Q: How does an antibody grip a site where acidic side chains, which favor water, lie among exposed nonpolar ones? The target is a response regulator transcription factor from unclassified Chloroflexota, possibly just one domain, and the binder is an antibody Fv.

Target: MAMALDVAIPVVDPYGSVFRLLRSVELPFSLFRVEDTSEIAADAPFAILSSYGKADAAAVEELAGRVPTVVYAVQVRANEPAPLMRAMAYVSDRMPVGLIRDVIVSALSRASV

Starting Fv: VH: QVQLQESGPGLVKPSETLSLTCTVSGFSLSDTHSHWVRQAPGKGLEWLGVIYHNGKTKYNTPFTSRLTISVDTSKNQFSLKLSSVTAADTAVYYCARDKFFALDHWGQGTLVTVSS VL: EIVLTQSPDFQSVTPKEKVTITCRASQSVEFVLHWYQQKPDQSPKLLIKHTSTSASGIPSRFSGSGSGTDFTLTINSLEAEDAATYYCQQSRSSPWTFGQGTKLEIK

Structure prediction before any mutation:
Amino acid sequence: MAMALDVAIPVVDPYGSVFRLLRSVELPFSLFRVEDTSEIAADAPFAILSSYGKADAAAVEELAGRVPTVVYAVQVRANEPAPLMRAMAYVSDRMPVGLIRDVIVSALSRASV
Amino acid sequence: QVQLQESGPGLVKPSETLSLTCTVSGFSLSDTHSHWVRQAPGKGLEWLGVIYHNGKTKYNTPFTSRLTISVDTSKNQFSLKLSSVTAADTAVYYCARDKFFALDHWGQGTLVTVSS
Amino acid sequence: EIVLTQSPDFQSVTPKEKVTITCRASQSVEFVLHWYQQKPDQSPKLLIKHTSTSASGIPSRFSGSGSGTDFTLTINSLEAEDAATYYCQQSRSSPWTFGQGTKLEIK
């Protein structure tokens, strides 16, 4: 499926570490980094949101409630965020790169329909 | 149909505050970001700033101390105030809608002249 | 701040010719670069968004390409109504910036 391959996908990542990790995943679309969820309006086709723990749960719920969103969790410690009822999918830095790629691509395919 | 229209005084005295309003129709300001851009006569386009759907703002560096952008979603309006104006602020002022990082609809522009 | 430099500044062209306008960014804007057309005494109009995607209602003779720092707007068969100034614009980082413009005139 080639939908959205010519559109860059925003990554909400105030620290830049998730953005750098995602560049190595070989996604079939381009990424660009934004600093916070306020830069993403309801018309965004898809967003990836970095999460660094429970403190980010409100941002996840807010963004995922209005934009198709995948959460990329950075697990500095072995904690999962609160249930992500609105997000399309959850990936983490503990997953194999191929699985991260497959989950994100699948979510984008579902959001494009 | 999406429309944006600027309104406000066309003549402002030096040192005073330039105040403009953009009235929109055909979309909700709460679903988009709203921008102001200006163009001095015979010159290129200069981005002034944005108000995001949630009311947060960012301003171009030269304007951070003088510029205020605000929104009233219930009136379908967002506004610009530029304080302490000089002749260098003479320009056509445009409001524009941000749809996924592109300015896809613009108002027709309003000329504001700063003159004694 | 990311500086966008367009080339050429001005071009006088014959109808039906192919026209190419370039935009070079001082640092990567990835794909978040857009093109606008501004006819005399009119507001800018979005032509191409995100490097290569045509905006709604834009004739197919307009196309965009590029990536990173080097971008091109192409008009494949120029029409008289295309006389205008063309601007590139990046939204990769704040502040958003425009190129200085390229003015096209019809011979």
């Amino acid at each position: 499926m080639a939908m959205a391959l010519d559109v860059a996908i925003p990554v909400v990542d105030p620290y830049g570490s998730v953005f750098r990790l995602l560049r190595s995943v070989e996604l079939p679309f381009s990424l660009f980094r934004v600093e916070d969820t306020s830069e993403i309006a309801a018309d965004a086709p898809f967003a990836i949101l970095s999460s660094y723990g429970k403190a980010d749960a409100a941002a996840v719920e807010e963004l995922a409630g209005r934009v198709p969103t995948v959460v990329y969790a950075v697990q500095v410690r072995a904690n999962e965020p609160a249930p992500l009822m609105r997000a399309m999918a959850y990936v983490s830095d503990r997953m194999p790169v191929g699985l991260i790629r497959d989950v994100i691509v699948s979510a984008l395919s579902r959001a494009s329909v | 149909q999406v429309q944006l229209q600027e309104s406000g005084p066309g003549l402002v005295k030096p040192s005073e505050t330039l105040s403009l309003t953009c009235t929109v129709s055909g979309f909700s300001l709460s679903d988009t970001h709203s921008h102001w851009v200006r163009q001095a006569p015979g010159k290129g386009l200069e981005w002034l700033g944005v108000i995001y759907h949630n009311g947060k703002t960012k301003y171009n560096t030269p304007f951070t101390s003088r510029l205020t952008i605000s929104v009233d979603t219930s009136k379908n309006q967002f506004s610009l105030k530029l304080s302490s104006v000089t002749a260098a602020d003479t320009a056509v002022y445009y409001c524009a809608r941000d749809k996924f990082f592109a300015l896809d609809h613009w108002g027709q522009g309003t000329l504001v002249t700063v003159s004694s | 701040e990311i500086v966008l430099t367009q080339s050429p500044d001005f071009q006088s062209v014959t109808p039906k010719e192919k026209v190419t306008i370039t935009c070079r960014a001082s640092q990567s804007v990835e794909f978040v670069l857009h093109w606008y057309q501004q006819k005399p005494d009119q507001s800018p109009k979005l032509l191409i968004k995100h490097t290569s995607t045509s905006a709604s209602g834009i004739p197919s003779r307009f196309s965009g390409s590029g990536s990173g720092t080097d971008f091109t707007l192409t008009i494949n068969s120029l029409e008289a109504e295309d006389a205008a100034t063309y601007y590139c614009q990046q939204s990769r980082s704040s502040p958003w910036t425009f190129g200085q413009g390229t003015k096209l005139e019809i011979k």

A: It has to cover nonpolar surface without burying charges unpaired. Every structure and binding effect here is computed, not measured. H: and L: mark the binder's heavy and light chains, target residues have no prefix, and numbering is sequential along each chain.

Q: The first design changes H:His53 to Tyr and L:Glu30 to Asp. The histidine hydrogen-bonds to the Ile40 backbone, and the glutamate lies against Phe32. What happens?

A: The pair is predicted to strengthen binding and becomes the incumbent, the design that further edits build on. H:Tyr53 contacts Ser38 and hydrogen-bonds to Glu62 and Arg66, while L:Asp30 stays against Phe32. Tyrosine's longer reach may help, though neither edit is tested alone.

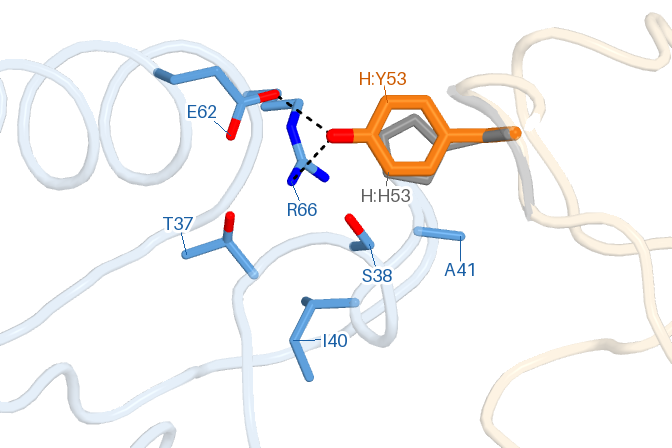
H:His53 to Tyr near Ser38, Glu62 and Arg66, with the old side chain gray, the new one orange and target residues blue. Here and below, any dashes link polar atoms that lie close in one sampled model; the discussion ignores those that don't recur across predictions.

Q: What about L:Asp30 to Trp and L:Phe31 to Leu, at positions resting on Phe32 and Ser30 respectively?

A: Predicted binding weakens. H:Asn54 loses a hydrogen bond to Ser38, although L:Trp30 adds contact with Phe19 and L:Leu31 still meets Ser30. The contacts offer no clear explanation.

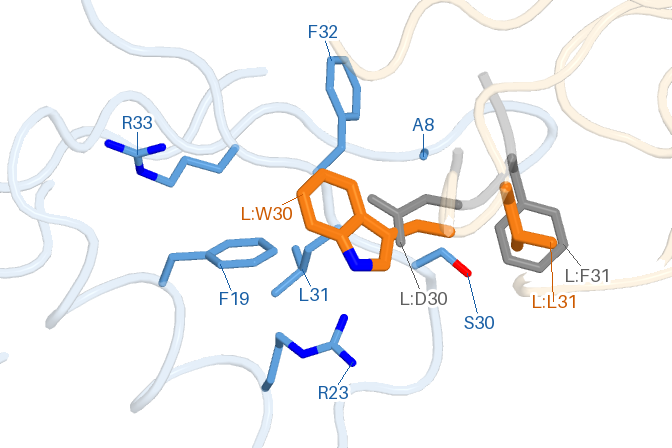
L:Asp30 to Trp and L:Phe31 to Leu, beside Phe19, Ser30 and Phe32.

Q: H:Lys56 forms a salt bridge with Asp36, and L:Phe31 touches Ser30. How do H:Lys56 to Asn and L:Phe31 to Asn fare?

A: They are predicted to weaken binding greatly. Both asparagines only graze the target, and H:His33 and H:Asn54 lose hydrogen bonds to Ser38. Giving up a charge pair on this acidic surface probably contributes.

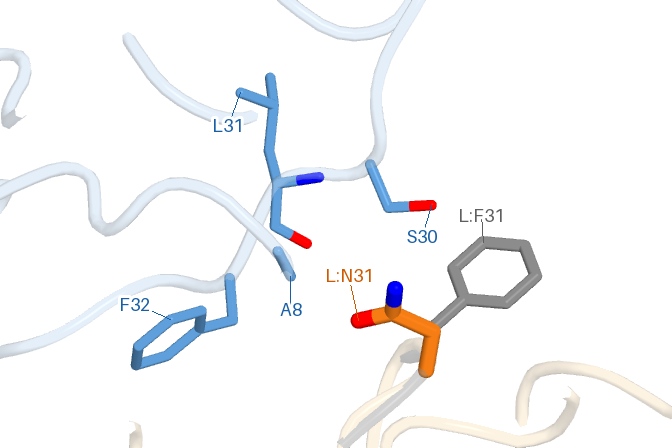
L:Phe31 to Asn near Ser30, Leu31 and Phe32, with the old binder laid onto the new pose.

Q: And H:Asp31 to Lys with L:Arg92 to Pro? The aspartate skims Ala41 and Ala42, the arginine Phe32 and Arg33.

A: This design is predicted to strengthen binding, so both edits join the incumbent. L:Pro92 settles against Phe32 and Val34, and L:Asp30 trades Phe32 for a salt bridge with Arg33. A compact nonpolar ring plausibly suits that patch. H:Lys31 still makes little contact, but its charge may complement the acidic site.

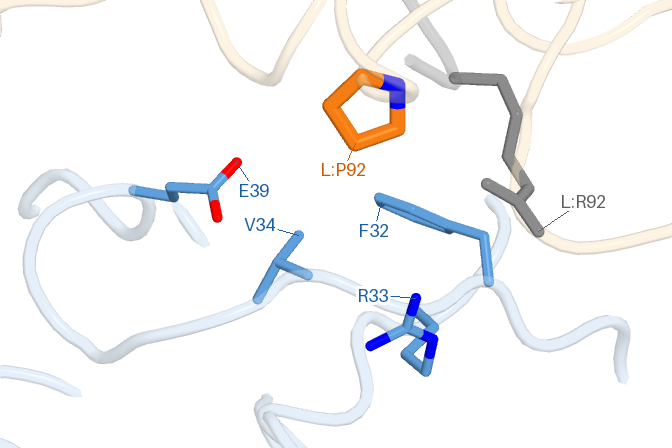
L:Arg92 to Pro, with Phe32, Arg33 and Val34.

Q: H:Phe100 nestles among Val7, Pro10, Ala44 and Pro45, its backbone hydrogen-bonded to Asp43. What comes of H:Phe100 to Arg, plus L:Asp30 to Met at the Arg33 bridge?

A: Modelled binding weakens sharply. H:Arg100 merely brushes Asp43 and Pro45, while L:Met30 touches Phe19 and Arg33 without pairing charges. Arginine seems ill suited to this nonpolar patch, even with an acid nearby.

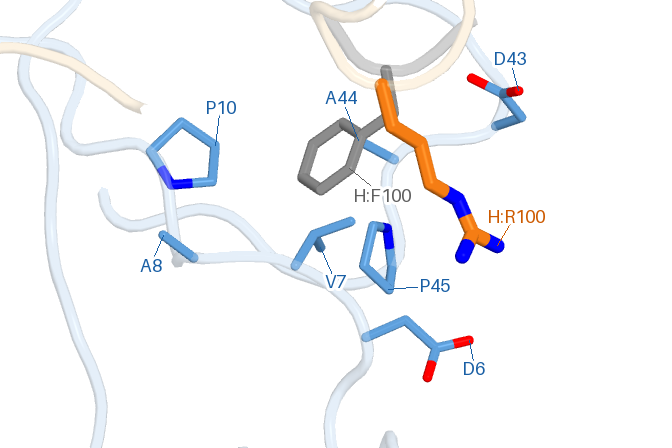
H:Phe100 to Arg among Val7, Pro10, Asp43 and Pro45.

Q: Its neighbor H:Phe101 contacts Phe32, Val34, Glu39 and Ile40. What about H:Phe101 to Leu, with L:Asp30 to Gly at Arg33's partner?

A: The edits are predicted to weaken binding greatly, and no reliable pose emerges. Lost ring packing and the missing charge are possible causes, but there are no contacts to check.

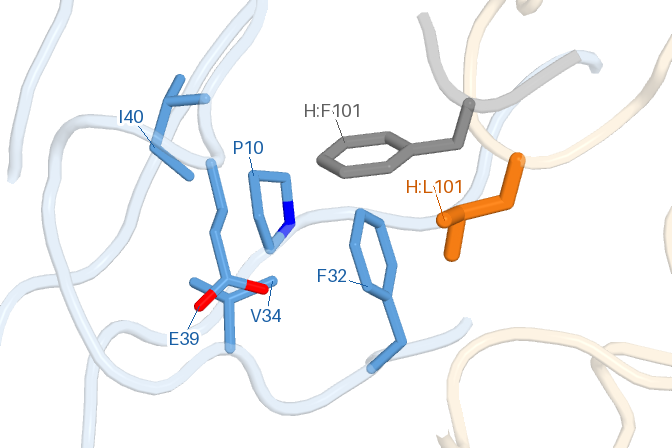
H:Phe101 to Leu, with Phe32, Val34 and Ile40.

Q: Suppose that same ring changes, H:Phe101 to Met, alongside L:Val29 to Asp, where valine lightly touches Phe19 and Arg23?

A: Again the prediction is much weaker binding, with no dependable pose. Flexible methionine may be a poor substitute for a flat ring, though the aspartate could also matter.

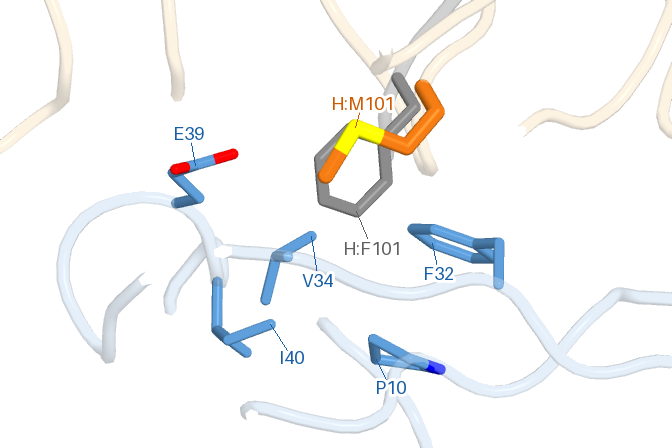
H:Phe101 to Met, with Phe32, Val34 and Ile40.

Q: H:Tyr53 reaches Ser38, Glu62 and Arg66, while H:Asn54 now just grazes Ser38. What follows from H:Tyr53 to Asn and H:Asn54 to Phe?

A: Binding is expected to weaken substantially. H:Asn53 has no stable contact, H:Phe54 hardly meets Ser38, and H:Phe100 loses its bond to Asp43. A ring next door apparently cannot replace the one removed.

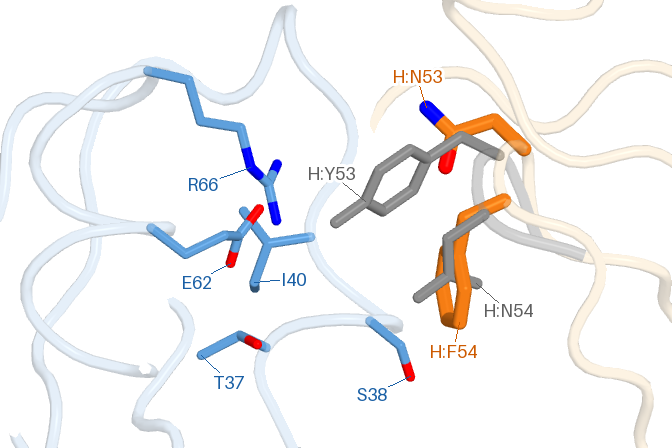
H:Tyr53 to Asn and H:Asn54 to Phe, near Ser38, Glu62 and Arg66.

Q: Take H:Asn54 to Ser, at the edge of Ser38, with H:Phe100 to Pro, in the patch around Pro10 and Pro45.

A: That is predicted to weaken binding severely. H:Pro100 makes no lasting contact, and H:Phe101 loses Ile40. H:Ser54 meets Ser38 and H:Lys99 pairs with Asp43, but these gains seem too small to offset the vacated patch.

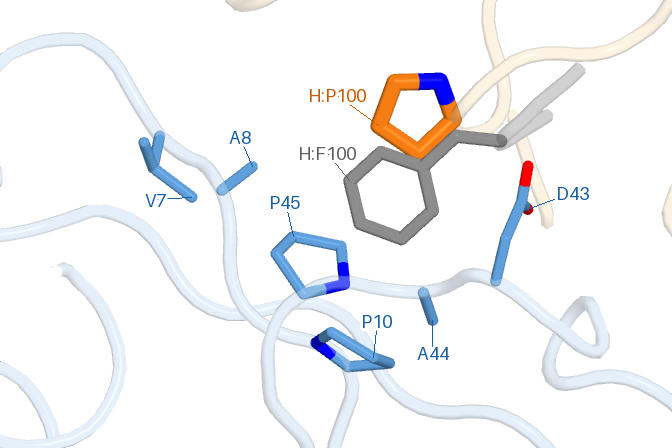
H:Phe100 to Pro among Val7, Pro10, Asp43 and Pro45.

Q: H:Lys58 bridges to Glu35 and Glu39, and H:Asp98 scarcely reaches Asp43. What do H:Lys58 to Glu and H:Asp98 to Leu do?

A: Computed binding becomes far weaker, and the pose is uncertain. H:Glu58 would presumably repel the glutamates that lysine attracts, and the leucine might also disturb its loop.

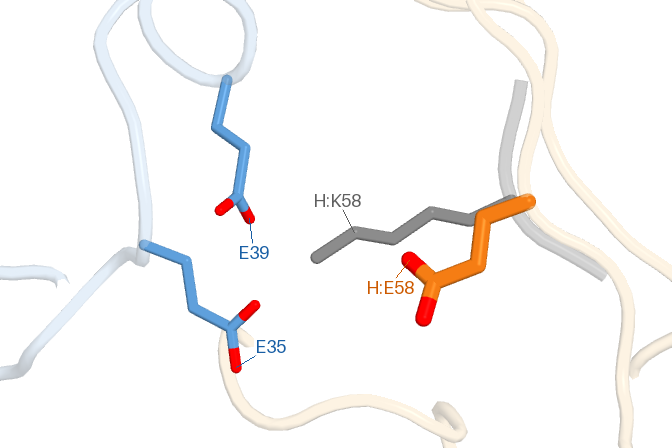
H:Lys58 to Glu near Glu35 and Glu39, with the variant laid onto the earlier design's pose.

Q: How about H:Phe100 to His with L:Thr53 to Ile? The phenylalanine covers the Pro10 patch, and the threonine touches Asp6 and hydrogen-bonds to its backbone.

A: Together they are predicted to weaken binding. H:His100 keeps Val7, Pro10 and Pro45 and bonds to the Ala8 backbone, but loses Ala44 and Asp43. L:Ile53 rests on Asp6 and Val7, and the bridges to Glu35 and Arg33 disappear. A smaller, more polar ring may be only a partial substitute.

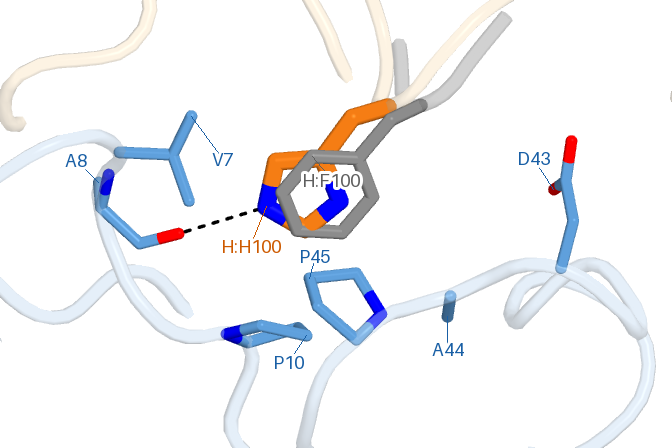
H:Phe100 to His, with Val7, Ala8, Pro10 and Pro45.

Q: Consider H:Lys99 to Ser, where lysine brushes Asp43, and H:Phe101 to Leu, where the ring spans Phe32, Val34, Glu39 and Ile40.

A: Much weaker binding is predicted. H:Ser99 hydrogen-bonds to Asp43, but H:Leu101 retains only Phe32, and the Arg33 bridge is lost. Leucine probably fills too little of the space.

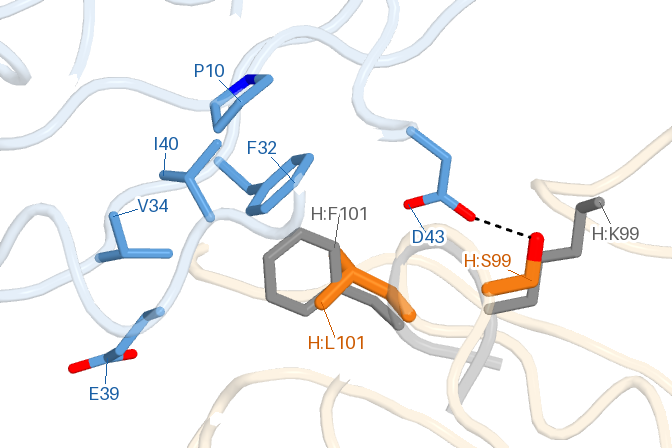
H:Phe101 to Leu and H:Lys99 to Ser, near Phe32, Ile40 and Asp43.

Q: What of H:Phe101 to Tyr in that same space, with H:Lys58 to Arg at the bridges to Glu35 and Glu39?

A: These conservative edits are predicted to weaken binding greatly. H:Arg58 keeps the bridges. H:Tyr101 touches Pro10 and Phe32 and bonds to the Glu39 backbone, but leaves Val34 and Ile40. Accommodating the hydroxyl may pull the ring off those nonpolar partners.

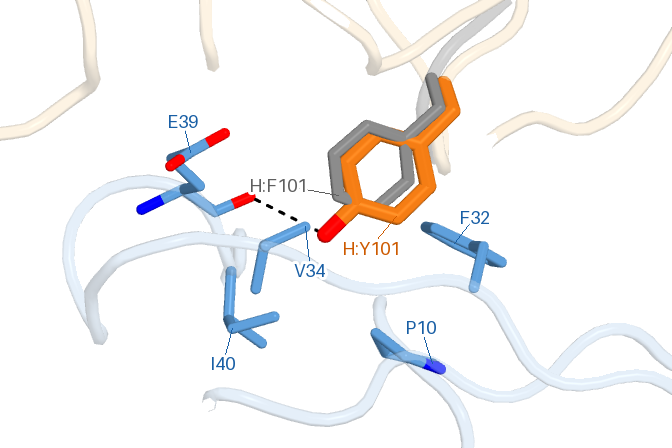
H:Phe101 to Tyr, with Pro10, Phe32, Val34, Glu39 and Ile40.

Q: H:His33 bonds to the backbones of Ser38 and Glu39 and touches Ala41, while H:Tyr53 bonds to Glu62 and Arg66. What about H:His33 to Asn with H:Tyr53 to His?

A: Predicted binding is essentially unchanged, and the incumbent stays. H:Asn33 keeps the Glu39 bond, while H:His53 bonds to the Ser38 and Ile40 backbones and covers Ala41. It may take over what H:33 gives up.

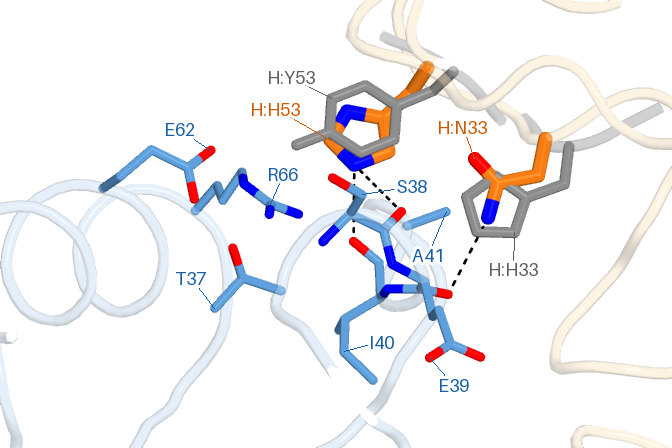
H:Tyr53 to His and H:His33 to Asn, around Ser38, Glu39, Ile40 and Ala41.

Q: And H:Phe101 to Asn, in the Phe32, Val34 and Ile40 cluster, with L:Phe31 to Thr, where the ring now only skims Phe32?

A: The pair weakens modelled binding by a wide margin. H:Asn101 holds only Phe32, L:Thr31 grazes the target's Leu31, and H:Phe100 loses Val7 and Pro10. A small polar residue at H:101 may unsettle its neighbor too.

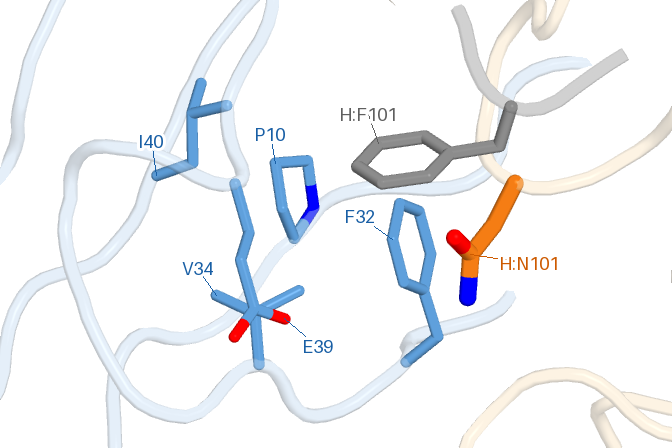
H:Phe101 to Asn, with Pro10, Phe32, Val34 and Ile40.

Q: H:Tyr52 lies against Ser38 and Glu39, and H:Tyr53 extends to Glu62 and Arg66. How do H:Tyr52 to Trp and H:Tyr53 to Val compare?

A: They are predicted to weaken binding sharply. H:Trp52 keeps the same partners, but H:Val53 finds no consistent contact, and the Glu39 bridge and Asp43 hydrogen bond vanish. Valine likely lacks the reach and polar groups useful here.

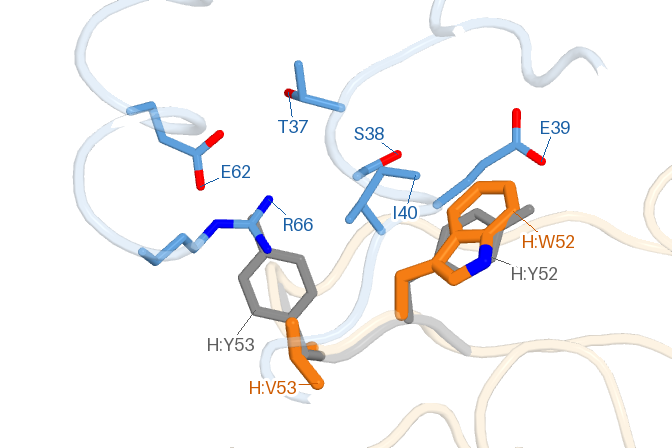
H:Tyr53 to Val and H:Tyr52 to Trp, near Ser38, Glu39, Glu62 and Arg66.

Q: What about L:Val29 to Ala, on the fringe of Phe19 and Arg23, with L:Thr53 to Ile, at the Asp6 hydrogen bond?

A: Expected binding holds about level, so neither edit is kept. L:Ala29 stays peripheral, and L:Ile53 exchanges the hydrogen bond for contact with Val7. That apparent tolerance points to H:His100 as the likelier problem in the earlier design carrying this isoleucine.

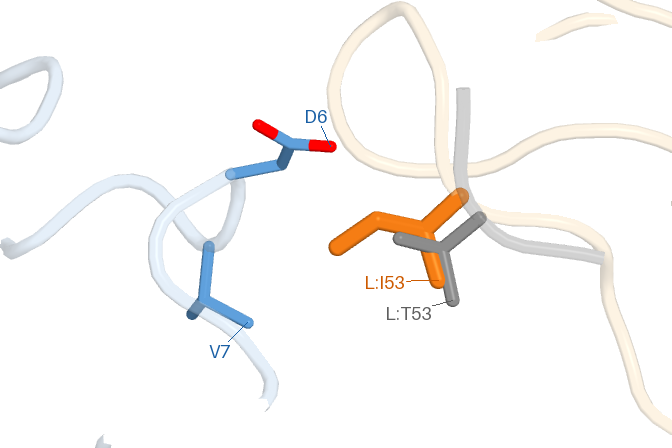
L:Thr53 to Ile beside Asp6 and Val7.

Q: And L:Val29 to Asp, on that same fringe, with L:Val32 to Tyr, where valine sits against Phe32?

A: Binding is predicted to weaken considerably. L:Asp29 has no persistent contact, while L:Tyr32 touches Ala8 and Phe32. H:Phe100 loses Pro10 and its Asp43 bond, and H:Phe101 loses Ile40, suggesting that the bulkier side chain displaces their loop.

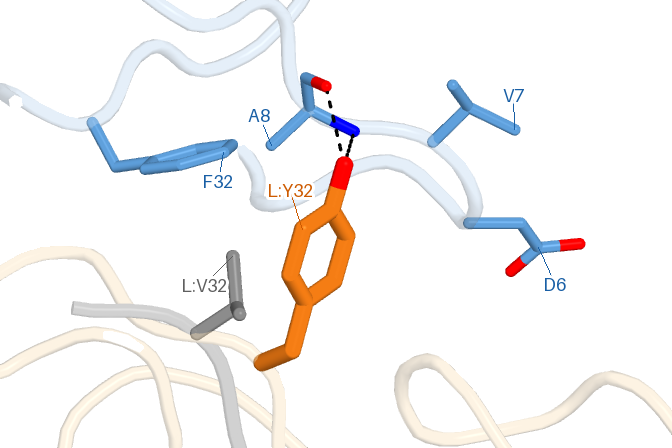
L:Val32 to Tyr near Ala8 and Phe32.

Q: Which design comes out best overall?

A: The incumbent, carrying H:Asp31 to Lys, H:His53 to Tyr, L:Glu30 to Asp and L:Arg92 to Pro. It is predicted to bind far more strongly than the start, with moderate confidence in its interface.

Final Fv: VH: QVQLQESGPGLVKPSETLSLTCTVSGFSLSKTHSHWVRQAPGKGLEWLGVIYYNGKTKYNTPFTSRLTISVDTSKNQFSLKLSSVTAADTAVYYCARDKFFALDHWGQGTLVTVSS VL: EIVLTQSPDFQSVTPKEKVTITCRASQSVDFVLHWYQQKPDQSPKLLIKHTSTSASGIPSRFSGSGSGTDFTLTINSLEAEDAATYYCQQSPSSPWTFGQGTKLEIK

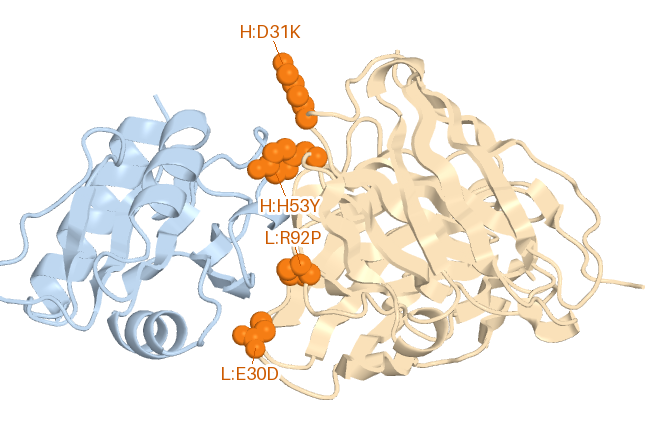
The final complex, with the target pale blue, the binder pale orange and side chains that differ from the start as orange spheres.

Q: So what does this target want from a binder?

A: Because the edits come in pairs, preferences at single positions are inferences. The predictions favor a core of phenylalanines: H:100 against Val7, Pro10, Ala44 and Pro45, and H:101 against Phe32, Val34 and Ile40, flanked by compact L:Val32 and L:Pro92.

Around that core they favor complementary charges, with H:Lys56 facing Asp36, H:Lys58 facing Glu35 and Glu39, and L:Asp30 facing Arg33. H:His33 and H:Tyr52 hold Ser38 and Glu39, and H:53 suits a ring that can hydrogen-bond, either tyrosine or, alongside H:Asn33, histidine.

They disfavor replacing either core phenylalanine, even conservatively, as well as short side chains at H:53, extra bulk at L:32, and losing the positive charge at H:56 or H:58. Added contacts at the rim do not appear to make up for a disturbed core.